Student: This site on a general stress protein from Oxalobacteraceae mixes oily phenylalanine, leucine and proline side chains with charged ones. How does a minibinder cover the first kind while accommodating the second?

The target sequence is MQDWTTFYEKISAIKFAMLVTHDADGLMEARPFTTQAAGRDGAVWFFTATDSEAVADIRQNPTVLLCYADSSEHRFISSSGTASLVQDRALMEELWKPAFKLFFPQGLDDPALTLLRVDILKADIWDSGKSKMEQMLTMAKAAVGIDIDKDDLGKHSVLKK

The starting binder is QSDEEMLEEVLEMQFLDYILKRKPSVRKRVMKFIKKFIKRVNKKKKKNLSKKEKKLKKKAKILAKKLAKKFGLPLDIDV

The predicted pose of the binder on its target:
Amino acid sequence: MQDWTTFYEKISAIKFAMLVTHDADGLMEARPFTTQAAGRDGAVWFFTATDSEAVADIRQNPTVLLCYADSSEHRFISSSGTASLVQDRALMEELWKPAFKLFFPQGLDDPALTLLRVDILKADIWDSGKSKMEQMLTMAKAAVGIDIDKDDLGKHSVLKK
Amino acid sequence: QSDEEMLEEVLEMQFLDYILKRKPSVRKRVMKFIKKFIKRVNKKKKKNLSKKEKKLKKKAKILAKKLAKKFGLPLDIDV
Repeated sequence: MQDWTTFYEKISAIKFAMLVTHDADGLMEARPFTTQAAGRDGAVWFFTATDSEAVADIRQNPTVLLCYADSSEHRFISSSGTASLVQDRALMEELWKPAFKLFFPQGLDDPALTLLRVDILKADIWDSGKSKMEQMLTMAKAAVGIDIDKDDLGKHSVLKK
Repeated sequence: QSDEEMLEEVLEMQFLDYILKRKPSVRKRVMKFIKKFIKRVNKKKKKNLSKKEKKLKKKAKILAKKLAKKFGLPLDIDV
């Protein structure tokens, strides 16, 4: 059963998203972002730089898409939502990892450091719903020409707030 | 947090090449950190290295060579 708890668990397990934004010309731009928290306060959280292109895009148009993919589990997630910049010292301290100092040399006091909060409004989940063993069996059946059920190819679920 | 934990976090960052391409100052700091880790581990006797340290040393050497080649950074350590 797909629900918002399951959605947050899956994107947390995948960890890396392509964050899609709209640039000043209305074209879409995408780049990798690392998920720092999923479901905390009902949102998805990232660290980023206030002077990044992504933040400039979000300031003009806060509508974003987060795409997660785990090919080994045959799991793909497309989620749309609204991004905002958050300066919350307590939450930054909670989510901070020492390696981030390589990107933000002044640490939590770095003026470029910001949290990006994404409130997800709709998520599309493509998931096999099957164990790795079951997926291998389905692929073996297809390879030798045995008919397979369309549900054996995976399931598409939609969550909407 | 230990240098091993920091190195694990750096190695875990997928798409690190993309980030480093866009931010030269970050690329320099990451390379400096990797070099310091390799030098520290190279000074230890092999028998005093943990299984984790041996594994991380191999991964760190691979990453340092990759970054040196890709970004034209000096590789002034024995890797």

Tutor: At the start, the binder's second and third helices gather hydrophobic side chains around target Leu102 and Phe103, while salt bridges reach target Lys15, Asp51 and Glu53. All structures and binding effects here come from computation, not measurement. Each variant is compared with the best design so far, the template.

Student: Binder Gln14 rests on target Phe16, while Arg29 touches target Pro105 and hydrogen-bonds to the Leu102 backbone. What does Gln14Glu + Arg29Leu do?

Tutor: It is predicted to destabilize the complex greatly, and no reliable pose emerges. Leucine's side chain cannot donate that hydrogen bond, but either mutation could be responsible.

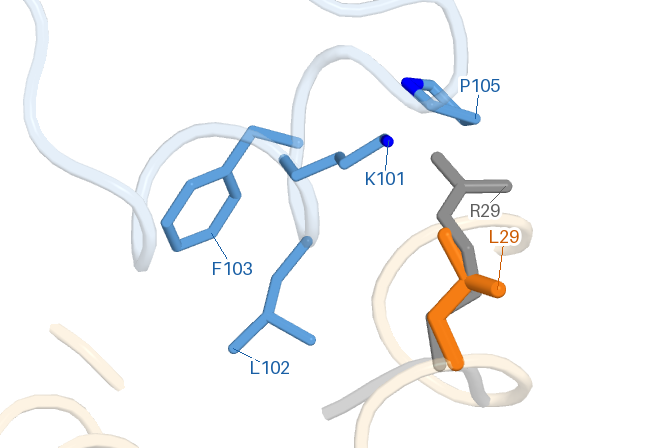
Arg29Leu is shown near target Lys101, Leu102, Phe103 and Pro105, with the old side chain gray, the new one orange and target residues blue. Here and below, any dashes link polar atoms that lie close in one sampled model; the description keeps to bonds found in a majority of the models.

Student: Binder Val10 only grazes target Ala99 and Leu102. What about Val10Trp + Gln14Met, which also changes the partner of target Phe16?

Tutor: The pair is expected to reduce affinity sharply. Tryptophan may be too bulky here, but the binder's placement is too uncertain to tell.

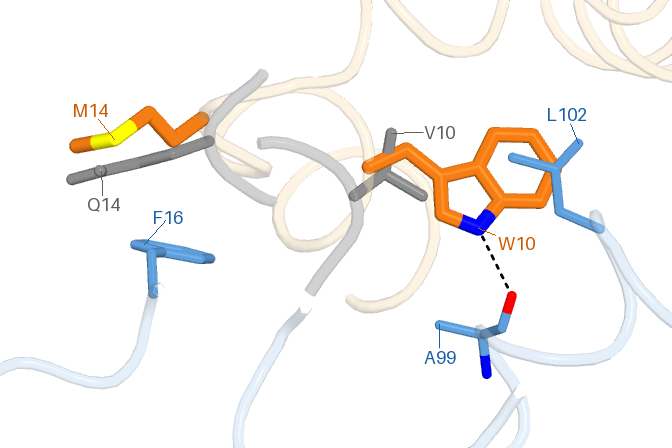
Val10Trp + Gln14Met appears with target Phe16, Ala99 and Leu102.

Student: And Gln14Phe + Arg29Tyr, putting rings at the positions that touch target Phe16 and Pro105?

Tutor: Strong destabilization is predicted, again without a dependable pose. All three variants replace Gln14, but none isolates its role, and the starting design remains the template.

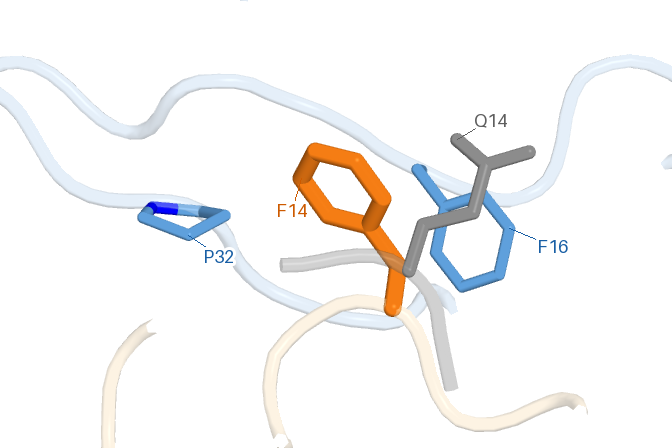
Gln14Phe is drawn beside target Phe16 and Pro32.

Student: Binder Ser2 has no lasting contact, and Phe15, in the second helix, lies against target Pro32. How does Ser2Glu + Phe15Glu fare?

Tutor: It is expected to enhance affinity greatly and becomes the template. Glu15 keeps the Pro32 contact, adds target Phe33, and hydrogen-bonds to both the backbone and side chain of target Thr34. Glu2 takes over target Pro98 from binder Gln1, and binder Met6 gains target Ala99. The hydrogen bonds, impossible for a phenyl ring, plausibly help, though the two mutations share the credit.

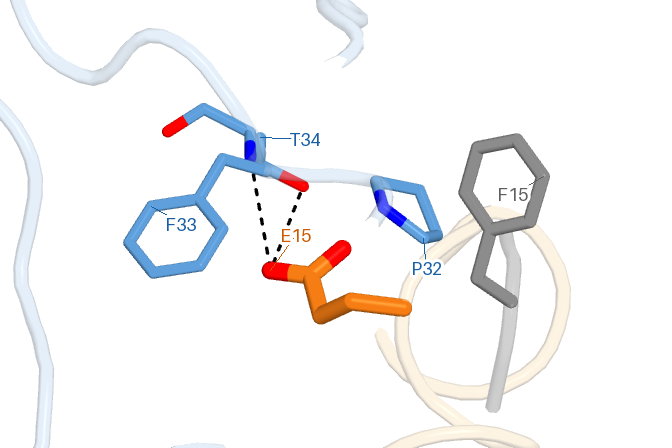
Phe15Glu is shown with target Pro32, Phe33 and Thr34, the old binder overlaid on the new pose.

Student: With Glu2 now against target Pro98, what follows from Glu2Ile?

Tutor: That mutation is predicted to destabilize the complex. Isoleucine finds no steady partner, and binder Glu12 loses its salt bridge to target Lys15. Glutamate may suit this spot partly because negative charge is favorable at the beginning of a helix.

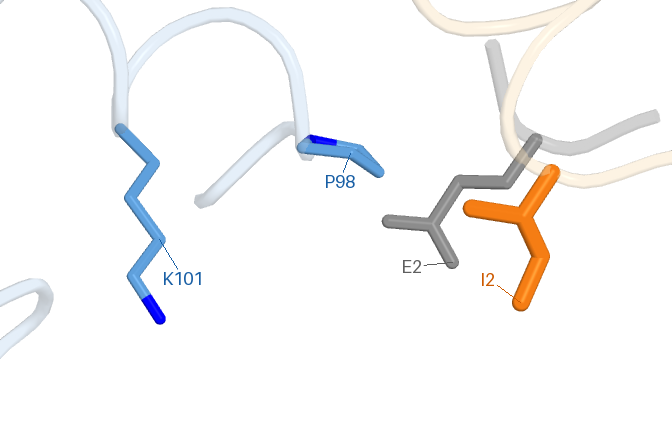
Glu2Ile appears near target Pro98 and Lys101.

Student: In the binder's third helix, Val26 touches target Phe103. What about Val26Leu?

Tutor: Predicted affinity is essentially unchanged, so the template keeps valine. Leucine still meets Phe103 and binder Val30 joins it, but Glu15 loses target Phe33 and the Thr34 backbone bond. These changes may offset each other.

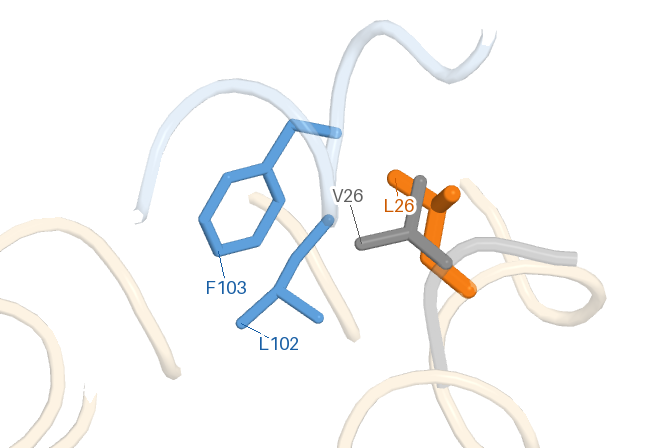
Val26Leu is drawn with target Leu102 and Phe103.

Student: Met13, in the loop after the binder's first helix, also leans on target Phe103. What does Met13Val do?

Tutor: It is expected to reduce affinity. Valine retains Phe103, but binder Glu15 loses its backbone bond to target Thr34, and binder Tyr18 trades target Arg31 for a hydrogen bond to Glu53. Branching close to the backbone may distort the loop.

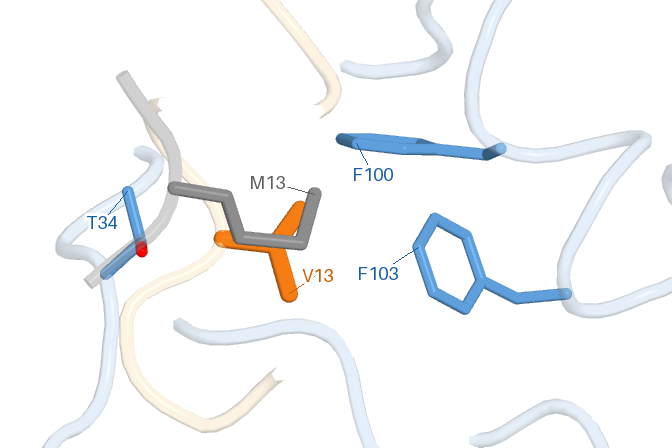
Met13Val is shown beside target Thr34, Phe100 and Phe103.

Student: In the template, Tyr18 rests against target Arg31. What happens when Tyr18Phe removes its hydroxyl?

Tutor: The complex is predicted to be much less stable. The ring now contacts target Ser52 instead, and binder Val30 gains target Phe103. The hydroxyl may help seat the ring among polar neighbors, although the contacts hardly explain so large an effect.

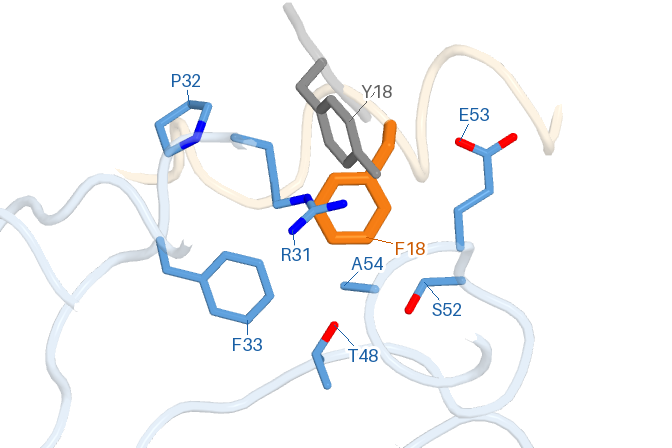
Tyr18Phe appears among target residues including Arg31, Pro32, Ser52 and Glu53.

Student: Binder Arg22 forms a salt bridge with target Glu53. How does Arg22Lys compare?

Tutor: Lysine is expected to reduce affinity. The bridge survives, and binder Gln14 and Val30 even gain target Phe33 and Phe103 respectively, so the contacts leave this unexplained. Perhaps arginine's broad, flat end offers something beyond charge.

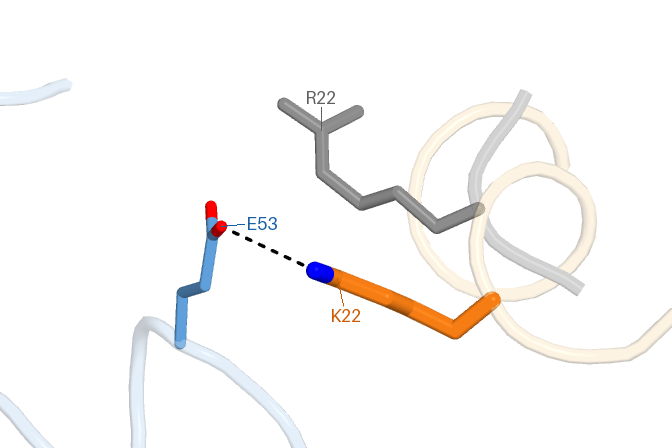
Arg22Lys is drawn with target Glu53.

Student: And Arg22Leu, replacing that same partner of Glu53 with a hydrocarbon?

Tutor: This too is predicted to destabilize the complex. Leucine gives up the bridge and settles on target Phe103, while binder Leu16 loses that ring and Glu15 loses a hydrogen bond to target Thr34. The new packing seems merely to displace existing packing.

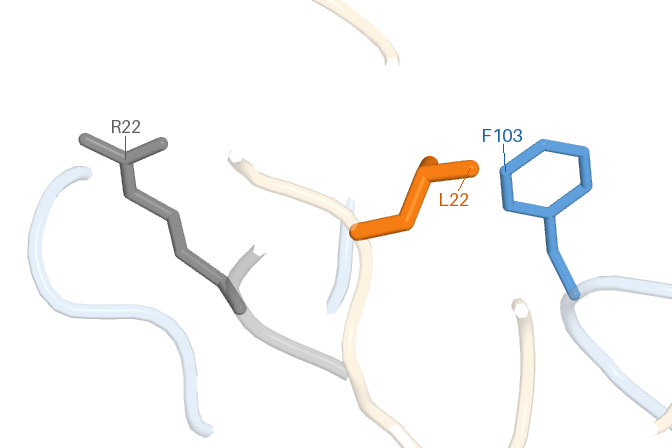
Arg22Leu is shown by target Phe103, with the old binder superimposed on the new pose.

Student: Glu12, in the binder's first helix, pairs with target Lys15. What about Glu12Leu?

Tutor: A large reduction in affinity is expected. Leucine only brushes target Phe16 and Thr34, so it probably sacrifices a charged interaction while burying little in return.

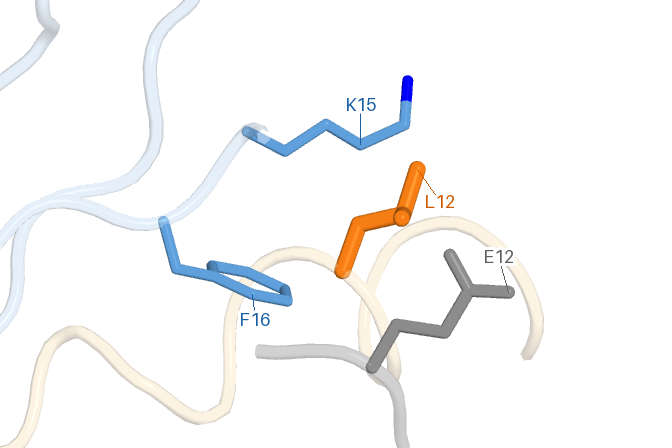
Glu12Leu appears beside target Lys15 and Phe16.

Student: Binder Leu16 sits against target Phe103. What does Leu16Tyr bring?

Tutor: It is predicted to destabilize the complex. Tyrosine holds no consistent contact, binder Glu15 loses its hydrogen bonds to target Thr34, and binder Lys23 loses its bridge to target Asp51. The larger ring may shift the second helix.

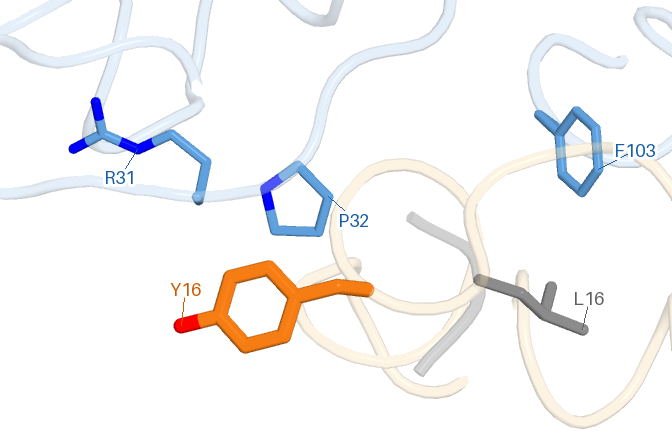
Leu16Tyr is drawn with target Arg31, Pro32 and Phe103.

Student: Binder Met6 nestles among target Pro98, Ala99 and Leu102. How does Met6Tyr fare?

Tutor: It is expected to reduce affinity severely, leaving no trustworthy pose to inspect. A flexible methionine may fit where a rigid ring cannot.

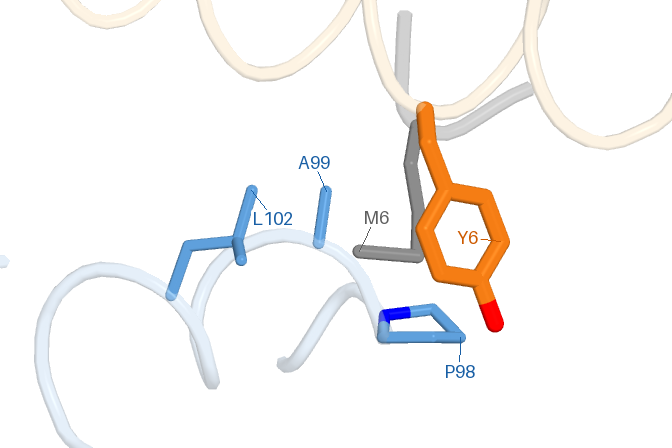
Met6Tyr is shown near target Pro98, Ala99 and Leu102.

Student: Binder Gln14 still touches target Phe16. What does Gln14Glu do alone?

Tutor: It is predicted to stabilize the complex and joins the template. Glutamate keeps the Phe16 contact, while binder Glu15 loses target Phe33 and the Thr34 backbone bond, so the contacts don't explain the gain. Attraction to target Lys15 is one possibility. This casts suspicion on Arg29Leu in the earlier pair, though that template was different.

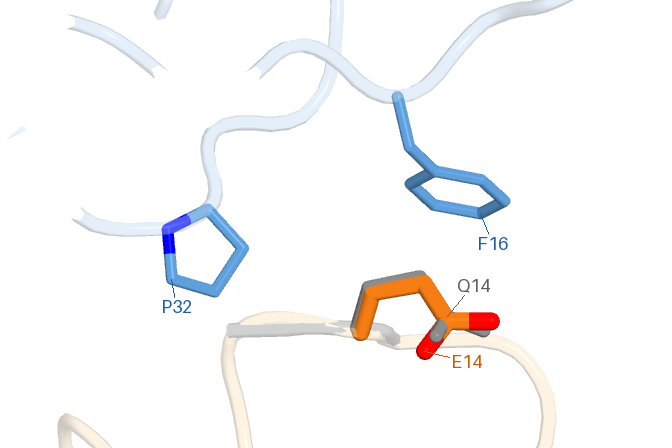
Gln14Glu appears with target Phe16 and Pro32.

Student: Binder Ile19 is another neighbor of target Phe103. What about Ile19His?

Tutor: Histidine is expected to reduce affinity. It still touches Phe103, but the surroundings rearrange: binder Tyr18 reaches target Ser52 and Ala54, and Arg22 abandons its salt bridge for target Ala49. The Glu12 bridge also goes, as does binder Val30's contact with target Leu102. A polar ring probably suits this oily patch less than isoleucine does.

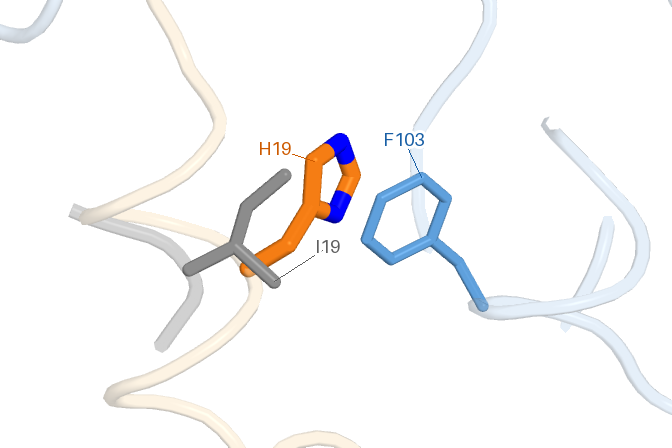
Ile19His is drawn beside target Phe103.

Student: Returning to binder Met13 and its contact with target Phe103, what does Met13Asn do?

Tutor: It is expected to enhance affinity and is carried forward. Asparagine only skims target Phe16, Thr34 and Phe103, but binder Glu15 regains the Thr34 backbone bond. Binder Glu9 now forms a salt bridge with target Lys97, giving up its packing there and its bond to the target Ala99 backbone, while Glu12 loses its bridge. Since valine keeps Phe103 yet fares worse, loop shape may matter more here than packing.

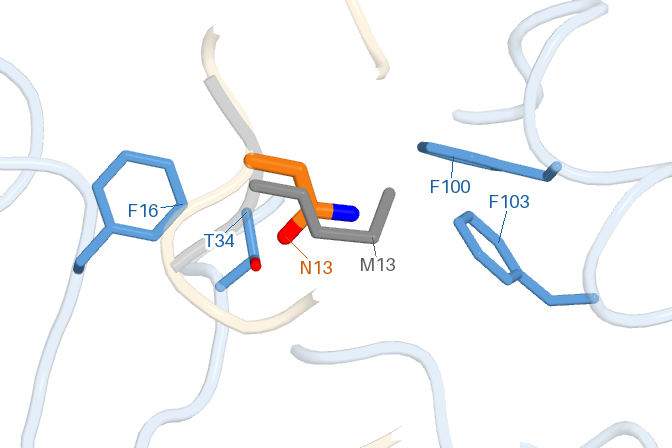
Met13Asn is shown with target Phe16, Thr34, Phe100 and Phe103.

Student: Which design comes out best overall?

Tutor: The one carrying Ser2Glu + Met13Asn + Gln14Glu + Phe15Glu. Together these are predicted to stabilize the complex greatly relative to the start, with a confidently modelled interface.

Its sequence is QEDEEMLEEVLENEELDYILKRKPSVRKRVMKFIKKFIKRVNKKKKKNLSKKEKKLKKKAKILAKKLAKKFGLPLDIDV

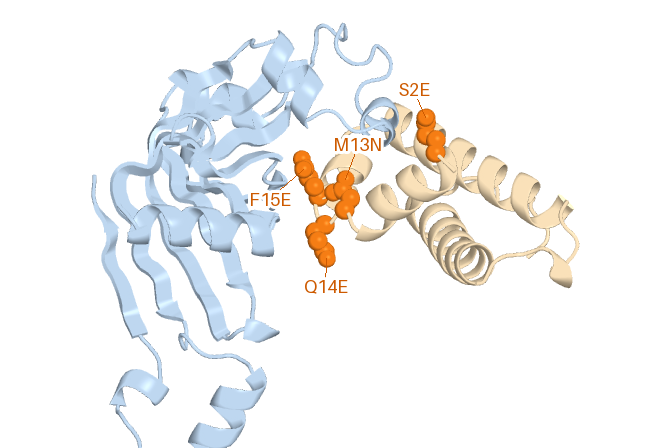
The whole final complex shows the target in pale blue and the binder in pale orange, with side chains that differ from the start as orange spheres.

Student: So what does this target want from a binder?

Tutor: The predictions favor nonpolar, mostly aliphatic cover for its oily helix: binder Met6 against target Pro98, Ala99 and Leu102; binder Leu16, Ile19 and Val26 around target Phe103; and binder Val30 and Phe33 on target Leu102, whose backbone accepts a hydrogen bond from binder Arg29.

Around that core they favor polar side chains. Binder Glu15 bonds to target Thr34, Glu14 rests on target Phe16, and Asn13 sits in the loop, while binder Glu2, Glu9 and Lys23 pair with target Lys101, Lys97 and Asp51 respectively. They also favor keeping binder Tyr18, Glu12 and Arg22, although the last two show no salt bridge in the final model.

They disfavor tyrosine at binder positions 6 and 16, histidine at 19, valine at 13, removing the hydroxyl at 18, and trading charge for hydrocarbon at 2, 12 or 22.